# Designing an antibody against a Paraburkholderia ethanolamine utilization protein

Target, the ethanolamine utilization protein (possibly a single domain): MEGAAVDVRFDSTHLFLDMSDGRAVSFPLDWFPVLQAATAAEREHLAISMDHQQLVWPEIDEDVNVPALLSFQSENAARSCDSPEGDFPASPPST

Starting Fv (residues marked VH or VL are the antibody's, all others the target's; each chain is numbered sequentially): VH: EVKLVESGGGLGQPGGSLRLSCATSGFTFGNEKYNWARQPPGKALEWLGFINQNGPIYTTEYSASVKGRFTISRDNSQGILYLQMNTLRAEDSATYYCARHERGRGTYWGQGTSVTVSS VL: DVLMTQTPLSLPVSLGDQASISCRFSQSPLDPLLSLLLEWYLQKSGQSPKLLIYKLSNRASGVPDRFSGSGSGTDFTLKISRVEAEDLGVYYCFQSFEIPYTFGGGTKLEIK

In silico complex, binder last:
Amino acid sequence: MEGAAVDVRFDSTHLFLDMSDGRAVSFPLDWFPVLQAATAAEREHLAISMDHQQLVWPEIDEDVNVPALLSFQSENAARSCDSPEGDFPASPPST
Amino acid sequence: EVKLVESGGGLGQPGGSLRLSCATSGFTFGNEKYNWARQPPGKALEWLGFINQNGPIYTTEYSASVKGRFTISRDNSQGILYLQMNTLRAEDSATYYCARHERGRGTYWGQGTSVTVSS
Amino acid sequence: DVLMTQTPLSLPVSLGDQASISCRFSQSPLDPLLSLLLEWYLQKSGQSPKLLIYKLSNRASGVPDRFSGSGSGTDFTLKISRVEAEDLGVYYCFQSFEIPYTFGGGTKLEIK
Repeated sequence: MEGAAVDVRFDSTHLFLDMSDGRAVSFPLDWFPVLQAATAAEREHLAISMDHQQLVWPEIDEDVNVPALLSFQSENAARSCDSPEGDFPASPPST
Repeated sequence: EVKLVESGGGLGQPGGSLRLSCATSGFTFGNEKYNWARQPPGKALEWLGFINQNGPIYTTEYSASVKGRFTISRDNSQGILYLQMNTLRAEDSATYYCARHERGRGTYWGQGTSVTVSS
Repeated sequence: DVLMTQTPLSLPVSLGDQASISCRFSQSPLDPLLSLLLEWYLQKSGQSPKLLIYKLSNRASGVPDRFSGSGSGTDFTLKISRVEAEDLGVYYCFQSFEIPYTFGGGTKLEIK
């Protein structure tokens, strides 16, 4: 299954999704206040859905839709490019 | 005490639209996951979809029976959950319920609003 | 999709009987943590569903201790130790560990 989340890592400011294709994609931890407030043990107690579309933390009542999160980041990256008509961005967003 | 009150039900036409509302009170809206479900007369409950708690993206998921026709949205400032029902079919006739998942306490349901779709 | 088979469809009892309602999934959650995403509801005639059990075995506020939930893998059970008149109605299990979420088909608890 290409582009599926296989693990989650954290630092003090970001959540990192490890993808099945070897990429790591990061998101501000501020987007996930339940995970931000959770202990390291609670964050480790995650399950990945069988279709690899959902990350679930049942103990803290949190879930994350991976395709939606990736799509949101791609849309924001496209909007961040100041691309007047006729210009080509250096790197279009990927999903 | 948290209360959920659905409204906006009534008679719909095939191919038409209805918008259901679910008003919440007695708790802060916005940090909870909300579900819609329905129950056709004399039949079992059917889950329709949810809108999750994770801003800035409030993701939605839908059952196959309504995906592409129904849209769940939320107005966090007014504490109102919506179900926009487009392309209505006779099989959409049911009592519709909103439900709130309370962290650490489980899922709580409103009283329901009735939708009838007939020719 | 996770299909749930809830049995029995109808459960006639006398008041004071023990009752047991089973919910079996078509697939086991691979991670045992996902089993926590099971709830039980009672729906009385003309009313909305009322939460009885959340996170597999926790009783919701105000639910008497004669109700208990348990299970693992594909097999989950709601037990009522001594049925009272207020317990009559239709019981549903509900899973939220896989999209789409699903209810069981219901079990009508009724007097013989």

All structures here are models, so every effect on binding is a prediction, not a measurement.

## Trial 1: asparagine in place of VH Ile57, histidine in place of VL Tyr101

Q: Do these swaps strengthen predicted binding over the baseline, the best design so far?

A: No, it stays about the same. VH Ile57, in CDR-H2, rests against the target's Phe72, while the polar asparagine finds no lasting partner. VL Tyr101, in CDR-L3, only grazes Asp63, so histidine has little to lose. The starting design remains the baseline.

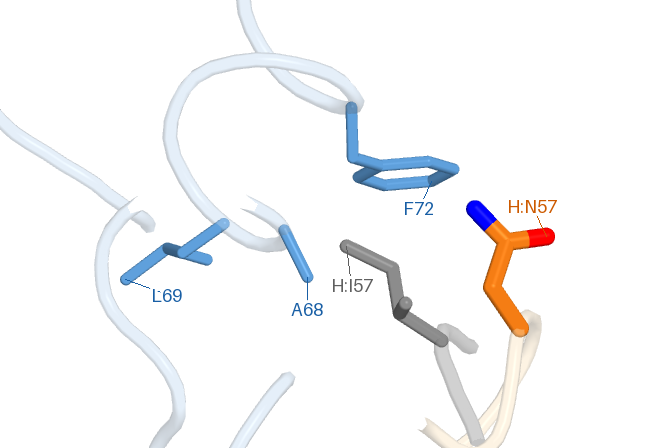
Asparagine (orange) in place of VH Ile57 (gray), with the target's Ala68, Leu69 and Phe72 (blue). Each close-up shows one of several predicted models, with close polar atoms joined by dashes; the text follows the consensus of the predictions, so the two can differ.

## Trial 2: valine in place of VL Ser28, tyrosine in place of VL Leu34

Q: How do these CDR-L1 swaps alter the modelled interaction?

A: They leave it essentially unaltered, and neither is kept. Valine, like serine, just brushes Met50. Tyrosine gives up the leucine's packing on Ala47 and Val56, but VL Phe97 takes over that nonpolar patch, which may compensate.

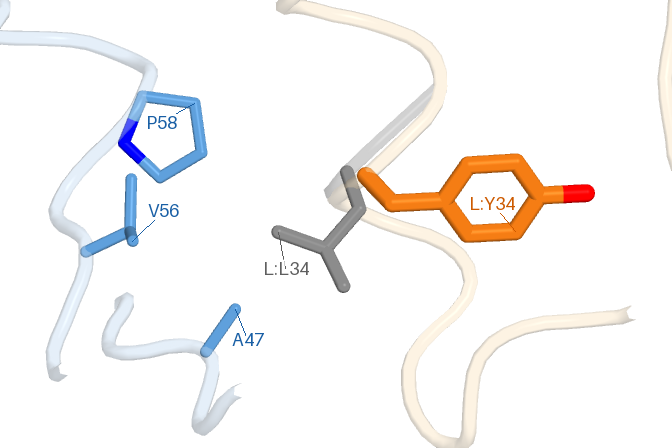
Tyrosine in place of VL Leu34, with the target's Ala47, Val56 and Pro58.

## Trial 3: asparagine in place of VH Arg103, proline in place of VL Leu33

Q: Is this pair neutral for predicted binding?

A: No, it is highly detrimental and is discarded. VH Arg103, in CDR-H3, lies against Val34 and Asp61, which the shorter asparagine scarcely reaches. Proline loses the leucine's hold on His45, Leu46 and Pro58, and nearby CDR-L1 contacts rearrange. Its rigid backbone may distort that loop, though either swap could be responsible.

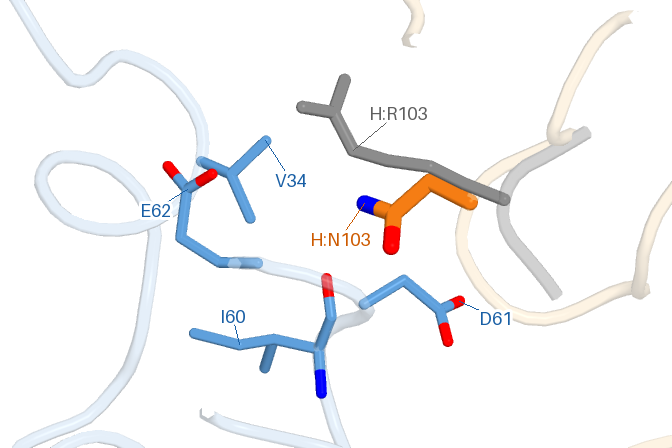
Asparagine in place of VH Arg103, with the target's Val34, Ile60, Asp61 and Glu62.

## Trial 4: leucine in place of VL Asp31, methionine in place of VL Leu34

Q: Do these swaps hurt or help computed binding?

A: They hurt, so the baseline stands. Both original residues sit against Ala47, and VL Leu34 also covers Val56. Neither replacement settles on the target, the antibody shifts position, and VL Leu33 leaves His45. Making CDR-L1 more hydrophobic does not by itself improve its fit.

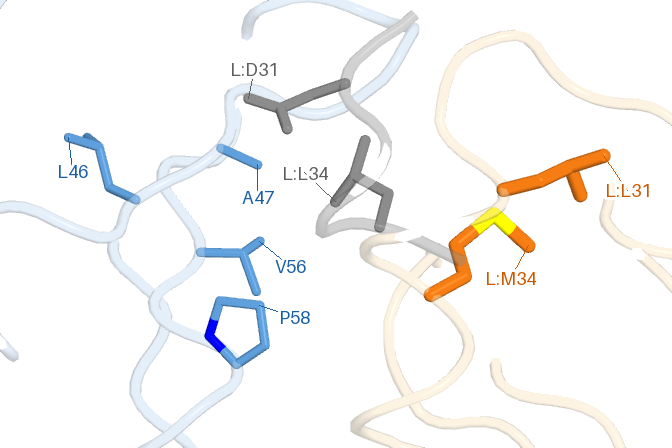
Leucine in place of VL Asp31 and methionine in place of VL Leu34, with the target's Leu46, Ala47, Val56 and Pro58.

## Trial 5: leucine in place of VH Gly55, threonine in place of VH Arg103

Q: How is this variant predicted to fare against the baseline?

A: About equally, and it is not adopted. Where glycine skims Trp31, leucine packs against it and adds a backbone-to-backbone hydrogen bond. Threonine trades the arginine's Val34 and Asp61 contacts for Ile60, while VH Gln53 picks up Val34. Gains and losses may cancel.

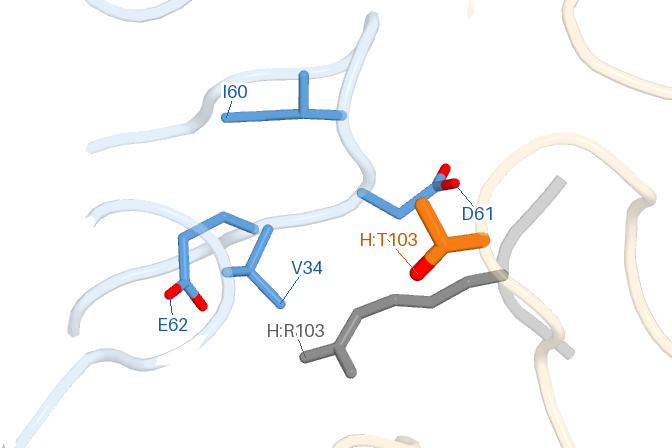
Threonine in place of VH Arg103, with the target's Val34, Ile60, Asp61 and Glu62.

## Trial 6: glycine in place of VH Arg103, asparagine in place of VL Asp31

Q: Is modelled binding tightened or loosened?

A: Seemingly neither, so the baseline holds. Asparagine sits on Ala47 as aspartate does. Glycine surrenders the arginine's packing, and Asp61 loses its bonds to the VH Gly104 backbone and VL Lys55. The arginine appears dispensable here, which points suspicion in trial 3 toward the proline.

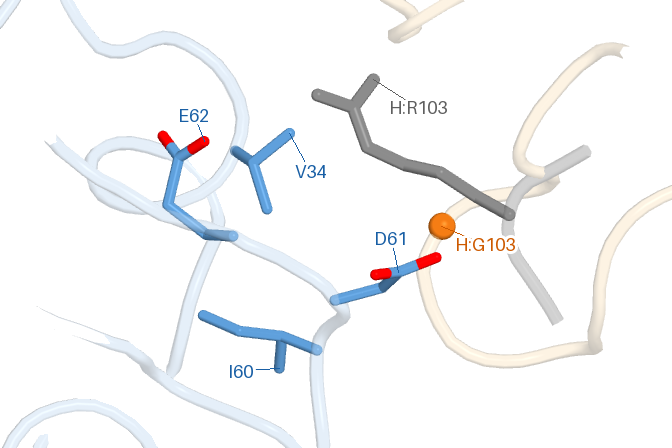
Glycine in place of VH Arg103, with the target's Val34, Ile60, Asp61 and Glu62.

## Trial 7: asparagine in place of VL Asp31, lysine in place of VL Leu33

Q: Does this pair strengthen predicted binding?

A: No, binding is predicted to weaken, and both swaps are dropped. Asparagine again keeps Ala47. Lysine forms a salt bridge with Glu59 but abandons the leucine's packing on His45, Leu46 and Pro58, and VL Lys55 loses its bridge to Asp61. In this setting, the new charge pair apparently fails to repay those losses.

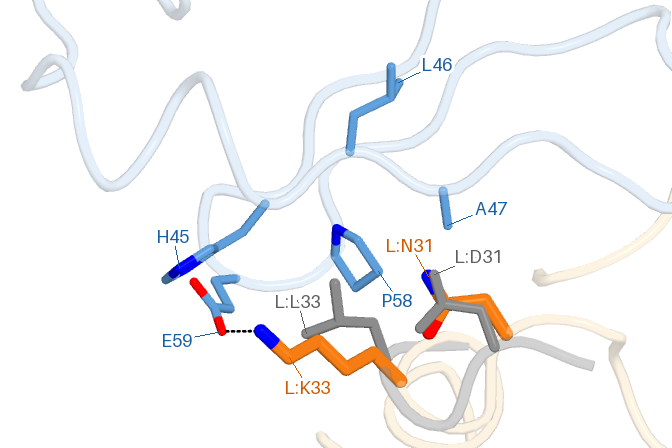
Asparagine in place of VL Asp31 and lysine in place of VL Leu33, with the target's His45, Leu46, Ala47, Pro58 and Glu59.

## Trial 8: phenylalanine in place of VL Pro29, glycine in place of VL Leu30

Q: What happens to the computed interaction?

A: It is enhanced, and this design becomes the baseline. The contacts do not explain why. Phenylalanine merely brushes Met50 where proline has no stable partner, glycine forfeits the leucine's packing on Met50, and VL Leu34 leaves Val56. Removing a proline and adding a glycine may let CDR-L1 take a more comfortable shape.

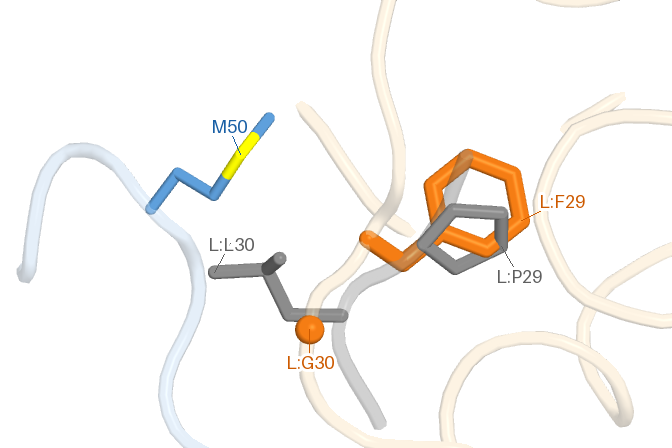
Phenylalanine in place of VL Pro29 and glycine in place of VL Leu30, with the target's Met50.

## Trial 9: alanine in place of VH Thr59, tyrosine in place of VL Ile99

Q: Is this a neutral change in the model?

A: No, it is beneficial, and both swaps join the baseline. VL Ile99, in CDR-L3, packs only on Gln54. Tyrosine spreads across Gln53, Gln54 and Asn65 and hydrogen-bonds to Asn65, while the backbones of VL Ser96 and VL Phe97 gain bonds to Gln54. A broad ring with a polar tip plausibly suits these amides. Alanine keeps the threonine's Asn65 contact but loses Ala68, and the two swaps' contributions cannot be separated.

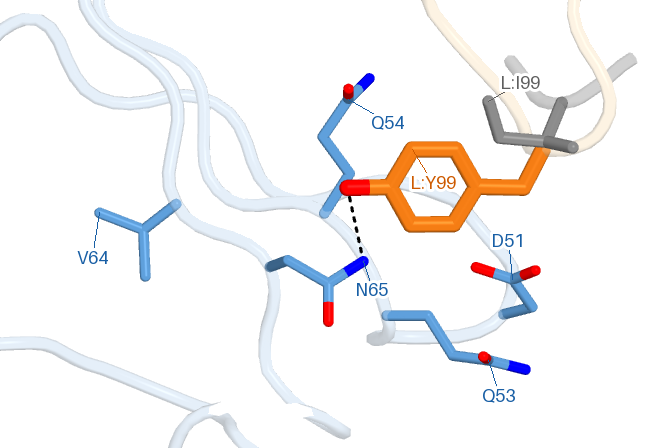
Tyrosine in place of VL Ile99, with the target's Gln53, Gln54 and Asn65.

## Trial 10: aspartate in place of VH Asn54, proline in place of VH Ile57

Q: Are these CDR-H2 swaps expected to hurt or help binding?

A: They hurt badly and are rejected. The asparagine hydrogen-bonds to the Trp31 backbone, whereas aspartate puts a negative charge beside Glu62. The isoleucine by now nestles among Trp31, Ala68, Leu69 and Phe72. Proline loses that whole patch, and VH Pro56 also lifts off Trp31 and Phe72. Repulsion and lost packing probably both contribute.

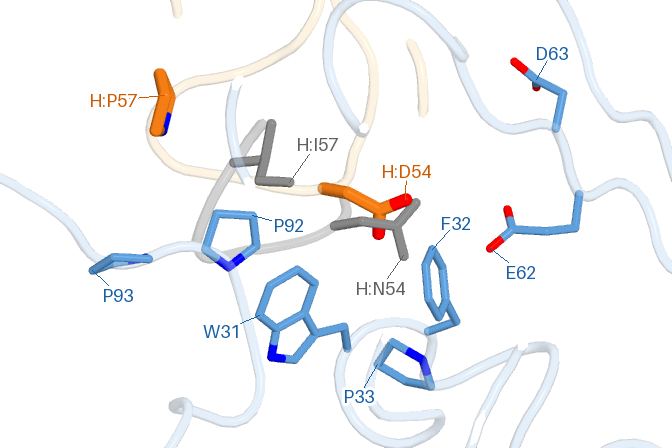
Aspartate in place of VH Asn54 and proline in place of VH Ile57, with the target's Trp31, Phe32, Glu62 and Asp63.

## Trial 11: tryptophan in place of VH Gly104, aspartate in place of VL Tyr99

Q: How does this variant fare in the predictions?

A: Far worse than the baseline, which stays. Tryptophan preserves the glycine's backbone bond to Asp61 and adds packing on Ile60. Aspartate loses the tyrosine's grip on Gln53, Gln54 and Asn65 and only skims Asp51 and Gln54, while the neighboring backbone bonds to Gln54 vanish. The contacts implicate aspartate, without clearing tryptophan.

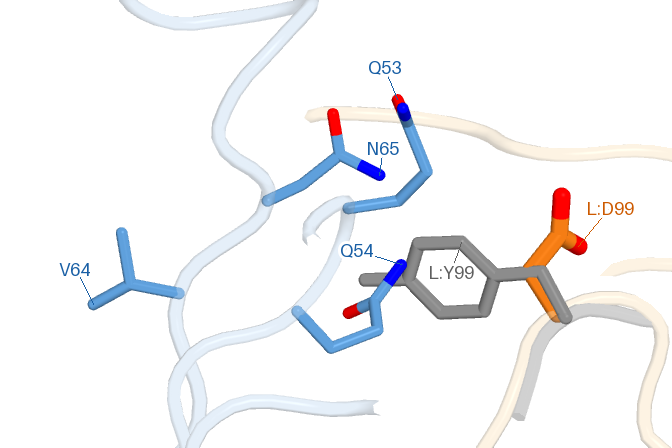
Aspartate in place of VL Tyr99, with the target's Gln53, Gln54 and Asn65.

## Trial 12: aspartate in place of VH Glu102, phenylalanine in place of VL Leu37

Q: Do these swaps tighten or loosen predicted binding?

A: They loosen it greatly, by the look of it, and are set aside. Aspartate, like glutamate, holds a negative charge near Asp61, and phenylalanine, like leucine, packs on Val56 and Pro58. Asp61 exchanges its salt bridge with VL Lys55 for bridges with VH Lys33 and VH Arg103, and VL Ser96 releases Gln54. These changes do not readily explain so large a drop.

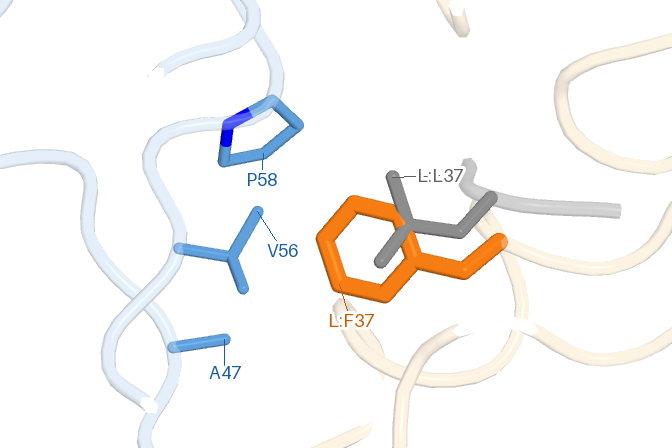
Phenylalanine in place of VL Leu37, with the target's Ala47, Val56 and Pro58.

## Trial 13: asparagine in place of VH Lys33, tyrosine in place of VL Glu98

Q: Does this pair strengthen modelled binding?

A: No, it weakens it, so neither swap stays. Neutral asparagine cannot replace the CDR-H1 lysine's salt bridge with Asp63. The glutamate, although close to the like-charged Asp51, packs on Ser49 and Met50 and bonds to the Met50 backbone. Tyrosine just grazes Asp51 and Gln54. The lost contacts seem to outweigh any relief from repulsion.

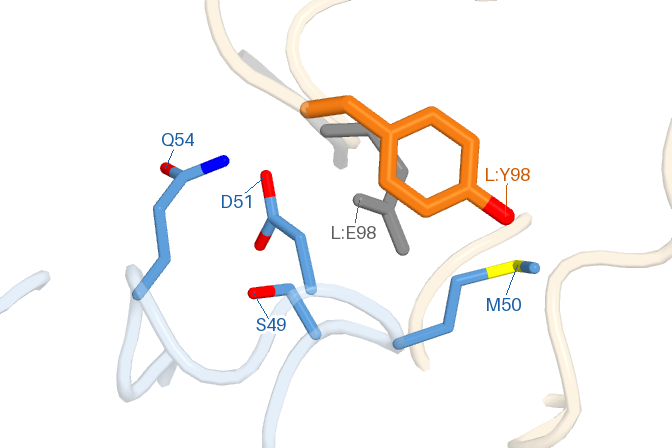
Tyrosine in place of VL Glu98, with the target's Ser49, Met50, Asp51 and Gln54.

## Trial 14: serine in place of VH Arg103, histidine in place of VL Tyr99

Q: How do these swaps alter the predicted interaction?

A: They diminish it and are not kept. Serine trades the arginine's current salt bridge with Asp63 for packing and a hydrogen bond at Asp61. Histidine packs on and bonds to Gln54 but misses Gln53 and Asn65. Since earlier baselines tolerate small residues at VH 103, the shorter reach of histidine is the likelier cause.

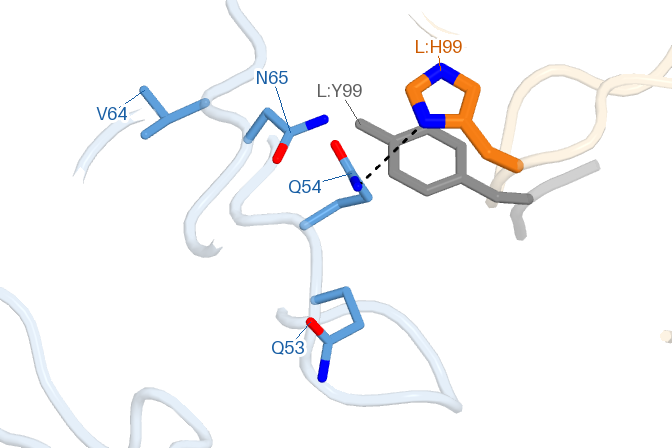
Histidine in place of VL Tyr99, with the target's Gln53, Gln54 and Asn65.

## Trial 15: lysine in place of VH Asn52, lysine in place of VL Leu33

Q: Are these lysines neutral for computed binding?

A: No, the pair is beneficial and enters the baseline. VH Asn52 has no regular partner, but lysine reaches from CDR-H2 to form salt bridges with Glu62 and Asp63 and a hydrogen bond to the Asp63 backbone. At VL 33, leucine now packs only on His45, so there is less to lose than in trial 7, and lysine keeps His45 while adding Ala47. Matching the acidic strand probably drives the gain, though neither swap is tested alone.

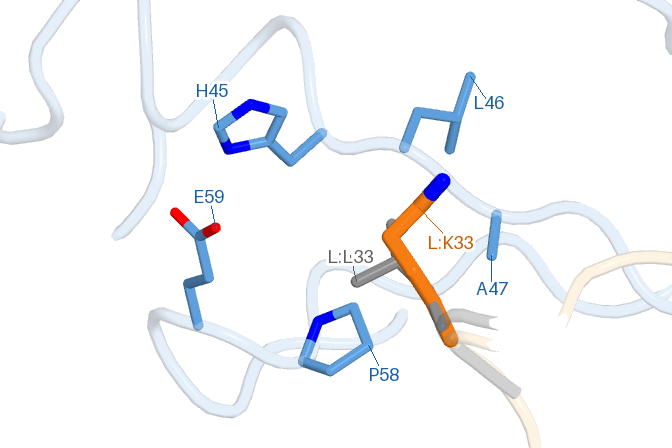
Lysine in place of VL Leu33, with the target's His45, Leu46, Ala47, Pro58 and Glu59.

## Trial 16: leucine in place of VH Gly55, asparagine in place of VL Tyr101

Q: Does this pair hurt or help predicted binding?

A: It hurts, and the baseline is unchanged. Leucine this time only brushes Trp31, as glycine does, while VH Asn54 and VH Ile57 lose their contacts with that residue. VL Tyr101 now packs on and hydrogen-bonds to Gln54, and asparagine does neither. Both positions tolerate swaps in earlier trials, so their needs seem to depend on the surrounding interface.

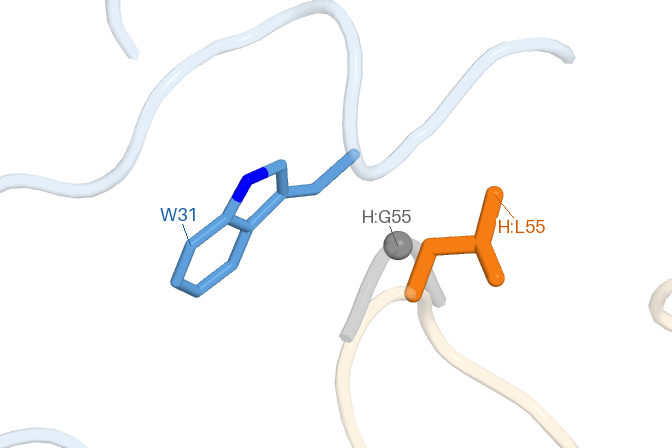
Leucine in place of VH Gly55, with the target's Trp31.

## Trial 17: glycine in place of VH Ala59, arginine in place of VH Gly104

Q: How is this variant expected to fare against the baseline?

A: Worse, so it is dropped. Without alanine's methyl group, packing on Asn65 fades to a graze. Arginine loses the glycine's backbone bond to Asp61 and finds no partner despite the acidic surroundings. VH Lys52, VH Asn54 and VH His101 also shed hydrogen bonds, suggesting that positive charge needs the right placement to help.

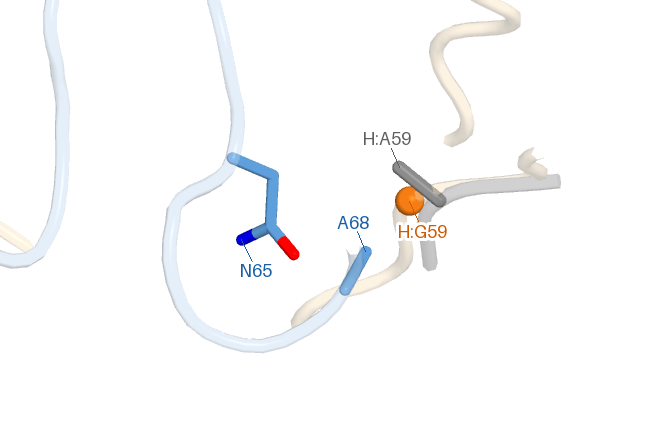
Glycine in place of VH Ala59, with the target's Asn65 and Ala68.

## Trial 18: alanine in place of VH Gly104, asparagine in place of VL Phe97

Q: Is predicted binding tightened or loosened?

A: Sharply loosened, by the look of it, and neither swap is kept. Alanine loses the glycine's backbone bond to Asp61. Asparagine loses the phenylalanine's backbone bond to Gln54 and only skims Val56, though VL Tyr99 gains such a bond. CDR-H2 also lets go of contacts with Phe27, Trp31 and Phe32. The original residues may matter by shaping their loops.

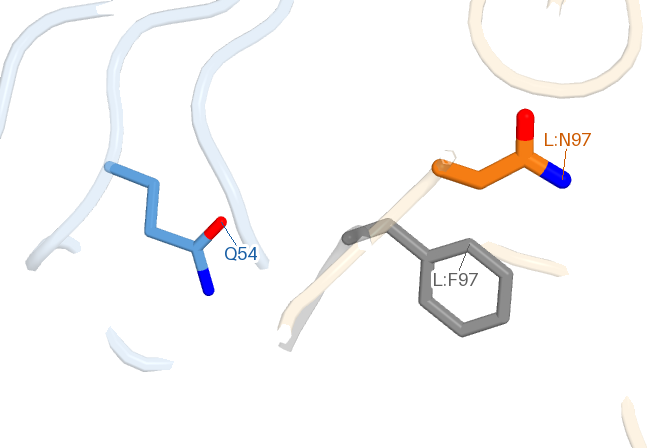
Asparagine in place of VL Phe97, with the target's Gln54.

## The final design

The best design comes from trial 15 and is predicted to bind far better than the start, with a confidently modelled interface. It carries the swaps of trials 8, 9 and 15: VH Lys52, VH Ala59, VL Phe29, VL Gly30, VL Lys33 and VL Tyr99.

Final sequence: VH: EVKLVESGGGLGQPGGSLRLSCATSGFTFGNEKYNWARQPPGKALEWLGFIKQNGPIYATEYSASVKGRFTISRDNSQGILYLQMNTLRAEDSATYYCARHERGRGTYWGQGTSVTVSS VL: DVLMTQTPLSLPVSLGDQASISCRFSQSFGDPKLSLLLEWYLQKSGQSPKLLIYKLSNRASGVPDRFSGSGSGTDFTLKISRVEAEDLGVYYCFQSFEYPYTFGGGTKLEIK

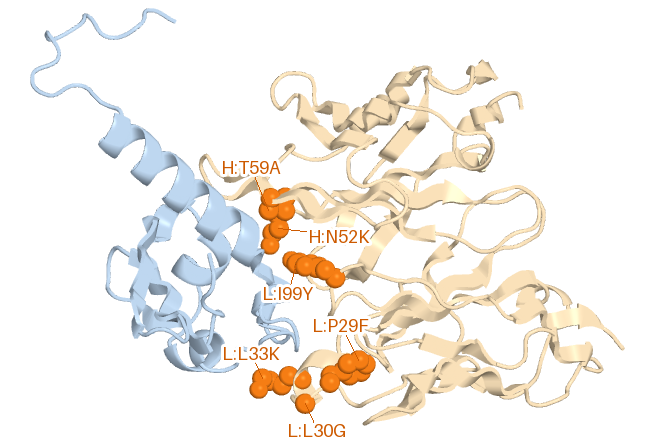
The final complex, with the target pale blue, the antibody pale orange and the side chains that differ from the start as orange spheres.

## What this target wants from a binder

Along the acidic stretch from Asp61 to Asp63, the predictions favor well-placed positive charges and hydrogen-bonding groups: lysines at VH 33 and VH 52, supported by VH His101, the backbone of VH Gly104 and the more replaceable VH Arg103. Around Gln53, Gln54 and Asn65 they favor tyrosines at VL 99 and VL 101, with the backbones of VL Ser96 and VL Phe97 bonded to Gln54 and VL Glu98 reaching Met50.

The nonpolar patch around Trp31 and Phe72 appears to suit VH Pro56 and VH Ile57, with neutral VH Asn54 alongside. CDR-L1 covers Ala47, Val56 and Pro58 with leucines at VL 34, VL 36 and VL 37, and the best design pairs VL Phe29 with VL Gly30.

The predictions disfavor designs with a new negative charge beside Glu62, proline at VH 57 or VL 33, a smaller residue at VL 99, phenylalanine at VL 37, or a replacement for VH Gly104. Each appears only alongside another swap, so these cautions are inferences from pairs.